Interviewer: The target is a BON domain-containing protein: MTHTHHQFFSAKRRAKTLIGLALVAMISACSSGVERRSLGTVIDDQTSEIRILDTLFDQPEFDERDHIKVETHNQTMLLAGEVSSAEKKALATRLASELKTVARVVNELAVMPAVETSGELSNSYITSKVNTRLLFSNPIEGSDTGRLKVITARRTVYLMGSVTRAEGEAVAEVVRRTRGVEKVVKVFDYIE

The starting design is a 63-residue minibinder: MSEYILQILPRGLTLDEARAEVRRFADEHPEYTEVEERPGPDGRFRIILRSANQPVHFFLRLQ

Here is the predicted structure of the unmutated complex.
Amino acid sequence: MTHTHHQFFSAKRRAKTLIGLALVAMISACSSGVERRSLGTVIDDQTSEIRILDTLFDQPEFDERDHIKVETHNQTMLLAGEVSSAEKKALATRLASELKTVARVVNELAVMPAVETSGELSNSYITSKVNTRLLFSNPIEGSDTGRLKVITARRTVYLMGSVTRAEGEAVAEVVRRTRGVEKVVKVFDYIE
Amino acid sequence: MSEYILQILPRGLTLDEARAEVRRFADEHPEYTEVEERPGPDGRFRIILRSANQPVHFFLRLQ
């Protein structure tokens, strides 16, 4: 069975949305999202994430013992999660560094067995709490949009985005106070 | 906001077994509301779970 990228389970009343889509698009265009990367960089960052997943999967060394999270911002690619050997960790860095659209690789992979399902549920819950806390405390302009990226592995939260040093500290302080967070690692692109 | 996760399923699974593994994961993560299956060359297969912001890509090779 093959599904396309645009399949939607919550397609309630889609037939009535022709005019509604236009209104939603205009409202979204007026929203407070602050993107500090060029469109070309945003596309390159997203493309590199897909490419590295495919590249790693093509390597026979990687298997079900490995659990790799990828996030790229402004050509910095973060690798987080767990791999079962130091050789796999080094290989992941090498392959990521070979991508033409990746200028820097931050490899935070731990050499250990991948977390169990309960560990991933905990990571998802921590990420959700962090995002909710950032939304409501709003420590910087656009903290609830595409300006910040939050990645969690083993109760460590990695923070990415284009921020000033003062903005980065404000975000990190909110995140450190979030229940379940043991460590915060700042992977910011500092703009001042 | 978007996060790409590599998760490789054990070798030797049938497609139905892989779907069951992904379904168990999805049952424990109620934020995932969409599933997409992408067959690929040479027996590659990908099952993608999506929430608003965090897709998980399950990679496998079919027998």

What does the site look like?

Designer: A target helix presents greasy Ile50, Leu53, Leu56 and Phe57 among acidic Glu49, Asp54 and Asp58. A loop then leads into a strand running from Ile68 to Glu71. All structures and binding effects here are computed, not measured.

Interviewer: The first round is Tyr4Arg, in the binder's first strand. What does the tyrosine touch?

Designer: That is unclear, since the starting design has no reliable pose. With arginine, predicted binding is far stronger, and this becomes the reference, the design to build on and beat. Arg4 rests against target Glu49 and Leu53 and pairs its backbone with target Val70. A positive side chain probably suits this acidic neighborhood.

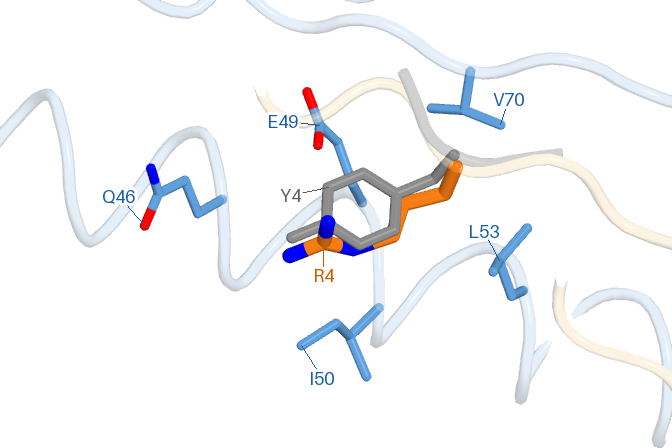
Tyr4Arg, old side chain gray and new orange, with target Glu49, Leu53 and Val70 in blue. In every panel, a dashed line is a polar contact in that particular model; the discussion ignores those that don't recur across predictions.

Interviewer: What about Leu6Ser, on the same strand?

Designer: Leu6 touches target Leu56 and Ile68 and pairs with the latter's backbone. Serine ranks far lower. No dependable pose remains, suggesting that this spot needs hydrophobic bulk.

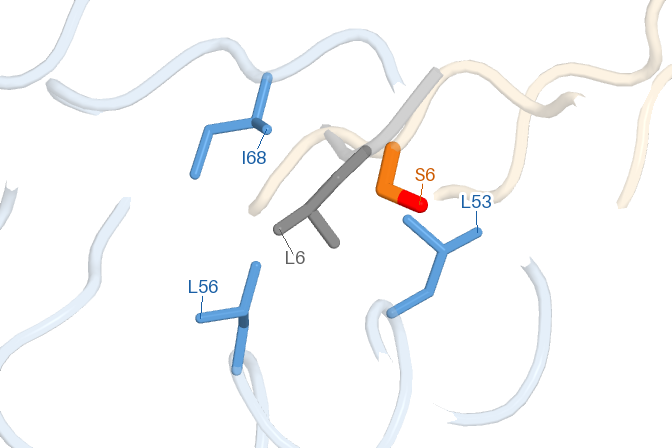
Leu6Ser laid onto the earlier pose, with target Leu53, Leu56 and Ile68.

Interviewer: And Phe59Tyr, in the fourth strand?

Designer: Phe59 lies against target Leu53, Asp54 and Phe57. Predicted binding is far weaker with tyrosine, and the placement becomes uncertain. Perhaps this version of the binder cannot accommodate the added hydroxyl.

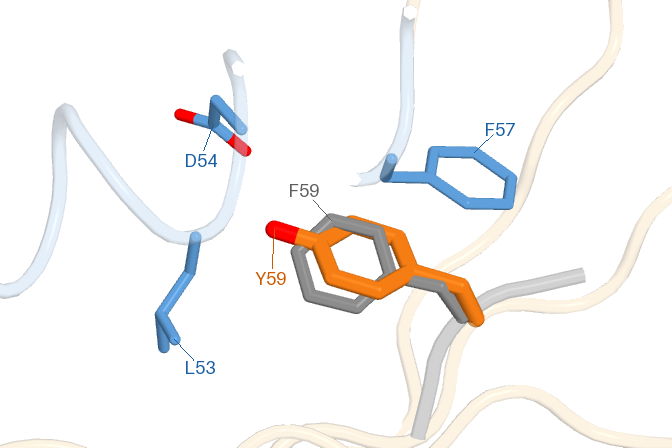
Phe59Tyr laid onto the earlier pose, with target Leu53, Asp54 and Phe57.

Interviewer: How does Gln63Arg fare, at the binder's tail?

Designer: Gln63 has no lasting contact with the target. The variant ranks lower. Arginine finds no partner either, so the contacts don't explain it.

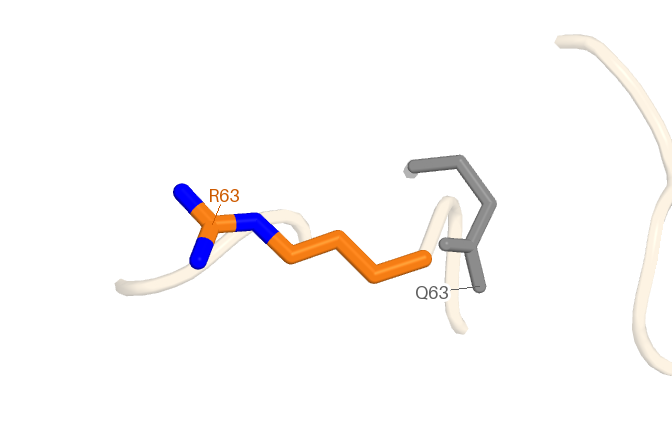
Gln63Arg, with no target residue near enough to draw.

Interviewer: What does Glu3Asp do in the first strand?

Designer: Glu3 makes a backbone hydrogen bond to target Glu71 and touches target Ile151. Aspartate ranks far lower and leaves no trustworthy pose. The charge is unchanged, so the shorter reach may matter in this setting.

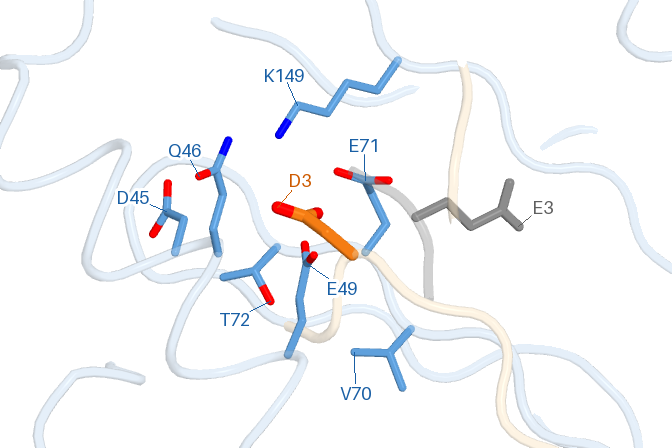
Glu3Asp laid onto the earlier pose, with target Val70, Glu71 and Lys149.

Interviewer: And Arg46Tyr, in the third strand?

Designer: Arg46 forms a salt bridge with target Asp54. Predicted binding becomes far weaker, with no settled pose. Neutral tyrosine presumably cannot replace that charge pairing.

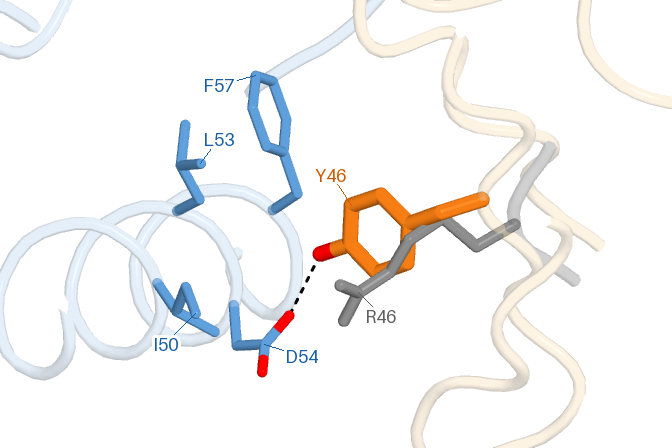
Arg46Tyr, with target Ile50, Leu53, Asp54 and Phe57.

Interviewer: The next round combines Glu3Asp, Gln7Arg and Phe59Tyr. What happens?

Designer: Glu3 and Phe59 start with the contacts I described, while Gln7, in the first strand, touches and hydrogen-bonds to target His67. The combination ranks higher and becomes the reference.

Arg7 keeps the His67 contacts. Asp3 keeps its predecessor's partners, though it sits close to the like charge of target Glu71. Tyr59 retains the ring's packing and adds hydrogen bonds to the side chain and backbone of target Asp54. That aspartate loses its bridge to binder Arg46 and now touches binder Arg44.

Two of these changes rank far lower alone, so their effects evidently depend on context. Arg7 may help by adding positive charge near an acidic surface, but no variant isolates it.

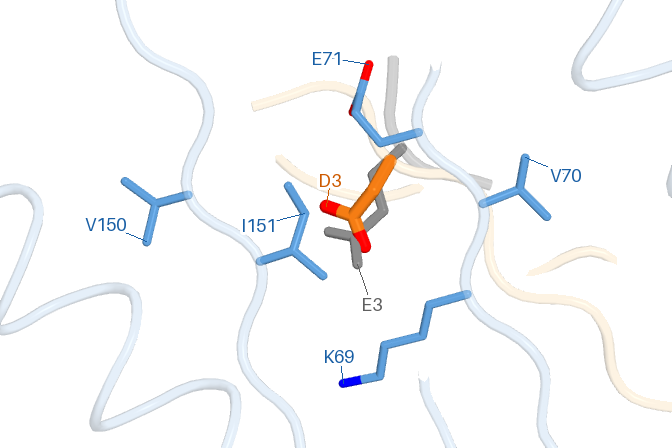
Glu3Asp, with target Lys69, Val70, Glu71 and Ile151.

Interviewer: What about Pro10Thr, in the loop after the first strand?

Designer: Pro10 leans on target Glu64. Threonine makes predicted binding far weaker, and the binder has no clear placement. Proline's rigidity may hold this loop in shape.

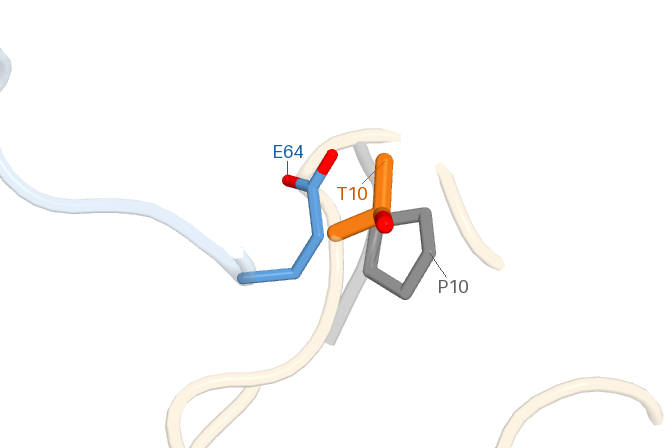
Pro10Thr, with target Glu64.

Interviewer: And Tyr59Phe, restoring the original ring?

Designer: Tyr59 sits on target Leu53, Asp54 and Phe57, hydrogen-bonding to the aspartate. The reversal ranks far lower. Phenylalanine keeps the packing, but the hydrogen bonds vanish, the pose shifts, and binder Arg44 leaves target Asp54. The hydroxyl appears valuable in this background, although it is costly in the earlier one.

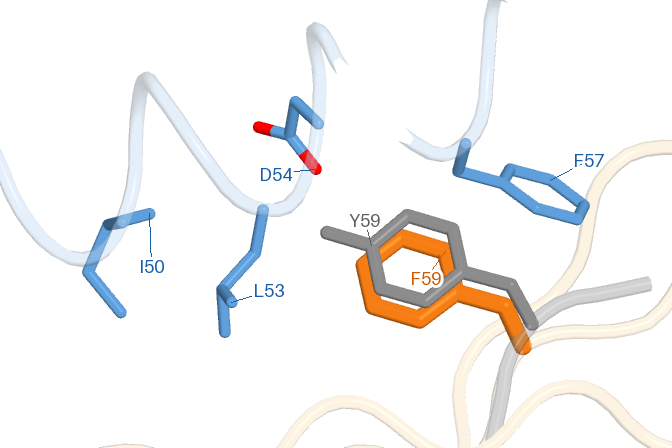
Tyr59Phe, with target Ile50, Leu53, Asp54 and Phe57.

Interviewer: How about Asp42Asn, in a binder loop?

Designer: Asp42 makes no consistent target contact. Predicted binding is stronger, so the reference now carries Asn42. It has no steady partner either. Removing a negative charge might ease the approach to an acidic site, but the contacts offer no explanation.

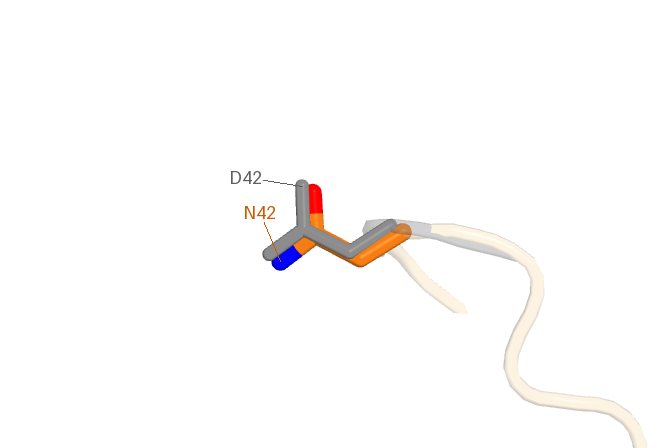
Asp42Asn, with no target residue near enough to draw.

Interviewer: What comes of Arg4Trp, Leu9Ile and Arg44Gln together?

Designer: In this reference, Arg4 touches target Ile50 and forms a salt bridge with target Glu49. Loop residue Leu9 grazes target Glu64. Arg44, in the third strand, lies on target Phe57 and bridges to target Asp54 and Asp58. The variant ranks far lower.

Trp4 keeps the backbone pairing, hydrogen-bonds to target Glu49 and covers target Ile50 and Leu53. Ile9 has no stable contact, Gln44 retains only target Phe57, and binder Glu28 now meets target Thr117. Lost salt bridges are a plausible cause, though no single change can be blamed.

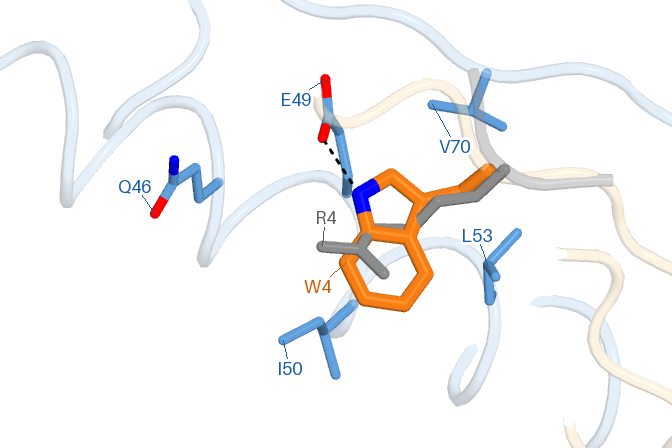
Arg4Trp, with target Glu49, Ile50, Leu53 and Val70.

Interviewer: And Arg7Ala with Arg44Tyr and Tyr59Phe?

Designer: Beforehand, Arg7 holds target His67, while Arg44 and Tyr59 engage the target helix around Asp54 and Phe57. Predicted binding is far weaker, and the binder sits differently. Ala7 skims target Val42, Ile43 and Ile50. Tyr44 hydrogen-bonds to target Glu49 and touches target Leu53 and Phe57, while Phe59 adds target Ile50 to its packing. The polar contacts removed together probably help set the orientation.

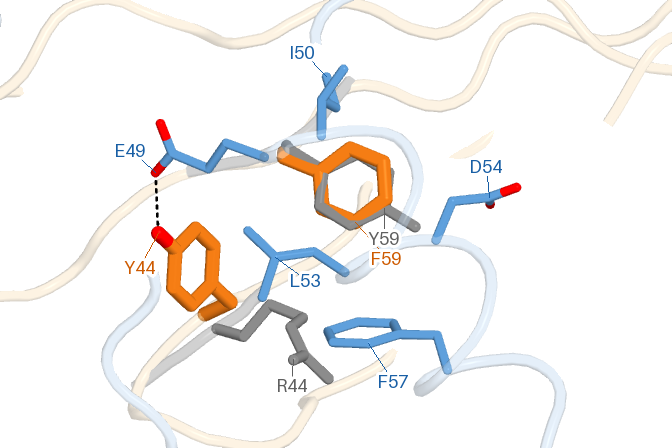
Tyr59Phe and Arg44Tyr, the old binder laid onto the new pose, with target Glu49, Leu53, Asp54 and Phe57.

Interviewer: What about Arg4Glu, Leu9Lys and Pro10Ser?

Designer: Arg4 pairs with target Glu49, while Leu9 and Pro10 now only brush target Glu64. This set ranks far lower, with no convincing pose. Glu4 could repel target Glu49, and serine could loosen the loop, but the effects cannot be separated.

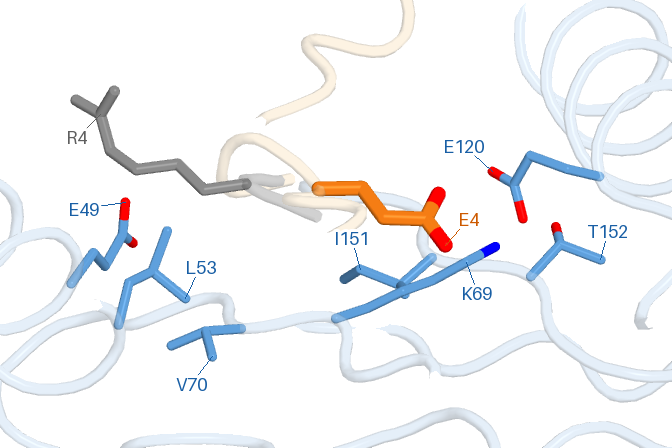
Arg4Glu laid onto the earlier pose, with target Glu49, Leu53, Lys69 and Val70.

Interviewer: And Arg44Glu by itself?

Designer: Arg44 bridges to target Asp54 and Asp58 and rests on target Phe57. Reversing its charge leaves predicted binding far weaker and the pose unresolved. The likely reason is that repulsion replaces attraction beside those aspartates.

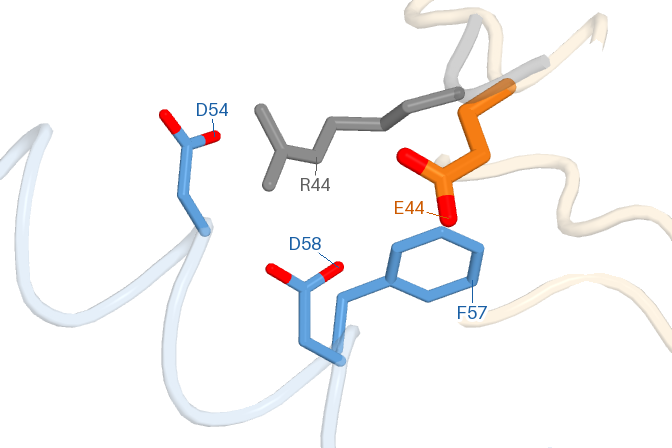
Arg44Glu laid onto the earlier pose, with target Asp54, Phe57 and Asp58.

Interviewer: How does Leu9Phe do?

Designer: Leu9 makes only glancing contact with target Glu64. Phenylalanine ranks far lower. Its contact is just as faint, so the interface doesn't account for the drop. The ring might disturb the binder's own loop.

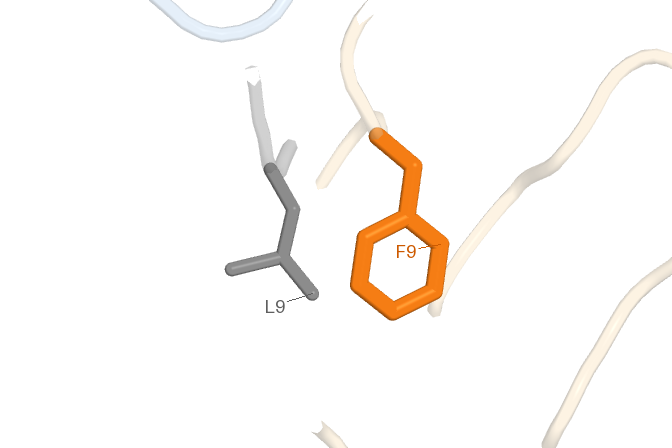
Leu9Phe, with no target residue near enough to draw.

Interviewer: And Pro55Glu, in the fourth strand?

Designer: Pro55 has no persistent target contact. The variant ranks higher and takes over as the reference. Glu55 gains no contact to explain that. Proline lacks the backbone hydrogen that strands use for pairing, so replacing it may steady the sheet.

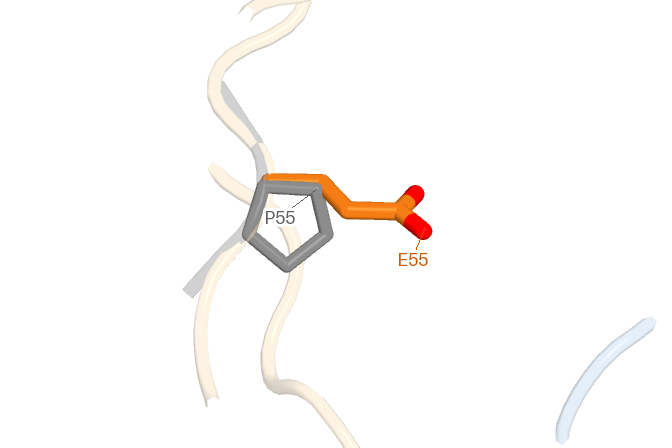
Pro55Glu, the old binder laid onto the new pose, with no target residue near enough to draw.

Interviewer: What happens with Ile8Leu, Leu60Phe and Arg61Gln?

Designer: Ile8, in the first strand, nestles against target Phe57, Phe62 and Asp63. In the fourth, Leu60 grazes target Phe57, while Arg61 lies against it and forms a salt bridge with target Asp58. Predicted binding comes out far weaker.

Leu8 and Phe60 keep the same partners, but Gln61 loses the bridge and scarcely reaches target Phe57. Elsewhere, binder Leu6 picks up target Leu53, and binder Asn53 meets target Thr127. The missing bridge may be responsible, though the reshaped hydrophobic side chains could contribute.

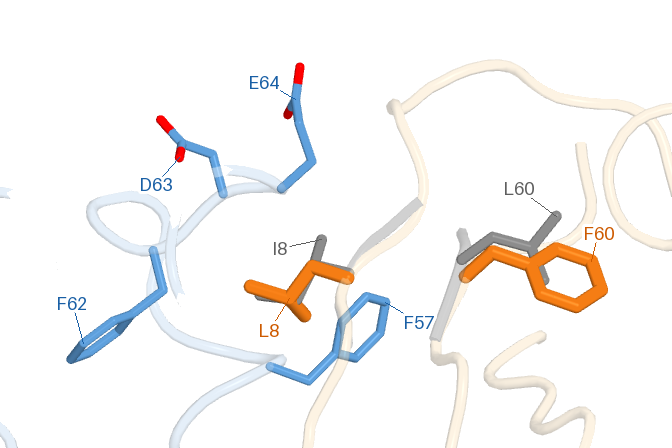
Ile8Leu and Leu60Phe, with target Phe57, Phe62, Asp63 and Glu64.

Interviewer: Which design is best overall?

Designer: The one carrying Glu3Asp, Tyr4Arg, Gln7Arg, Asp42Asn, Pro55Glu and Phe59Tyr. It ranks far higher than the start, and its interface is predicted with confidence. Its sequence is: MSDRILRILPRGLTLDEARAEVRRFADEHPEYTEVEERPGPNGRFRIILRSANQEVHFYLRLQ

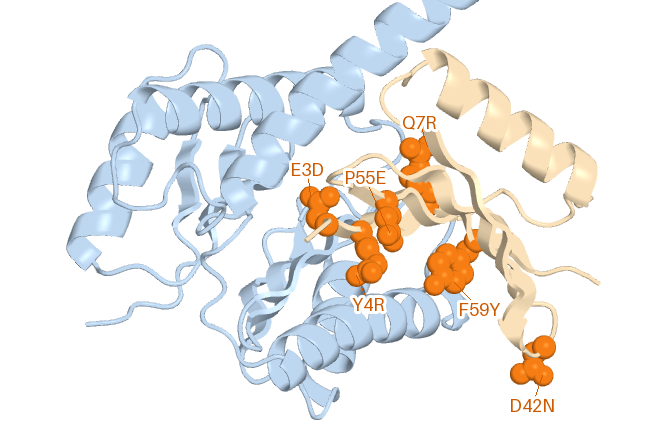
The final complex, target pale blue and binder pale orange, with side chains that differ from the start as orange spheres.

Interviewer: So what does this target want from a binder?

Designer: The predictions favor a first strand whose backbone pairs with target Ile68 and Val70. Along it, they favor Arg4 beside target Glu49, hydrophobic Leu6 and Ile8 for packing, and a hydrogen-bonding residue at position 7 for target His67.

Against the target helix, they favor binder Arg44 and Arg61, whose long side chains can lie on target Phe57 while reaching the neighboring aspartates. Binder Tyr59 adds hydrogen bonds to target Asp54, though its benefit appears only alongside Asp3 and Arg7. Away from the interface, the binder ranks higher with Asn42 and Glu55.

They disfavor an acid at binder position 44, a small polar residue at 6, a bulky ring at 9, the loss of Pro10, and combinations that give up salt bridges to this acidic site.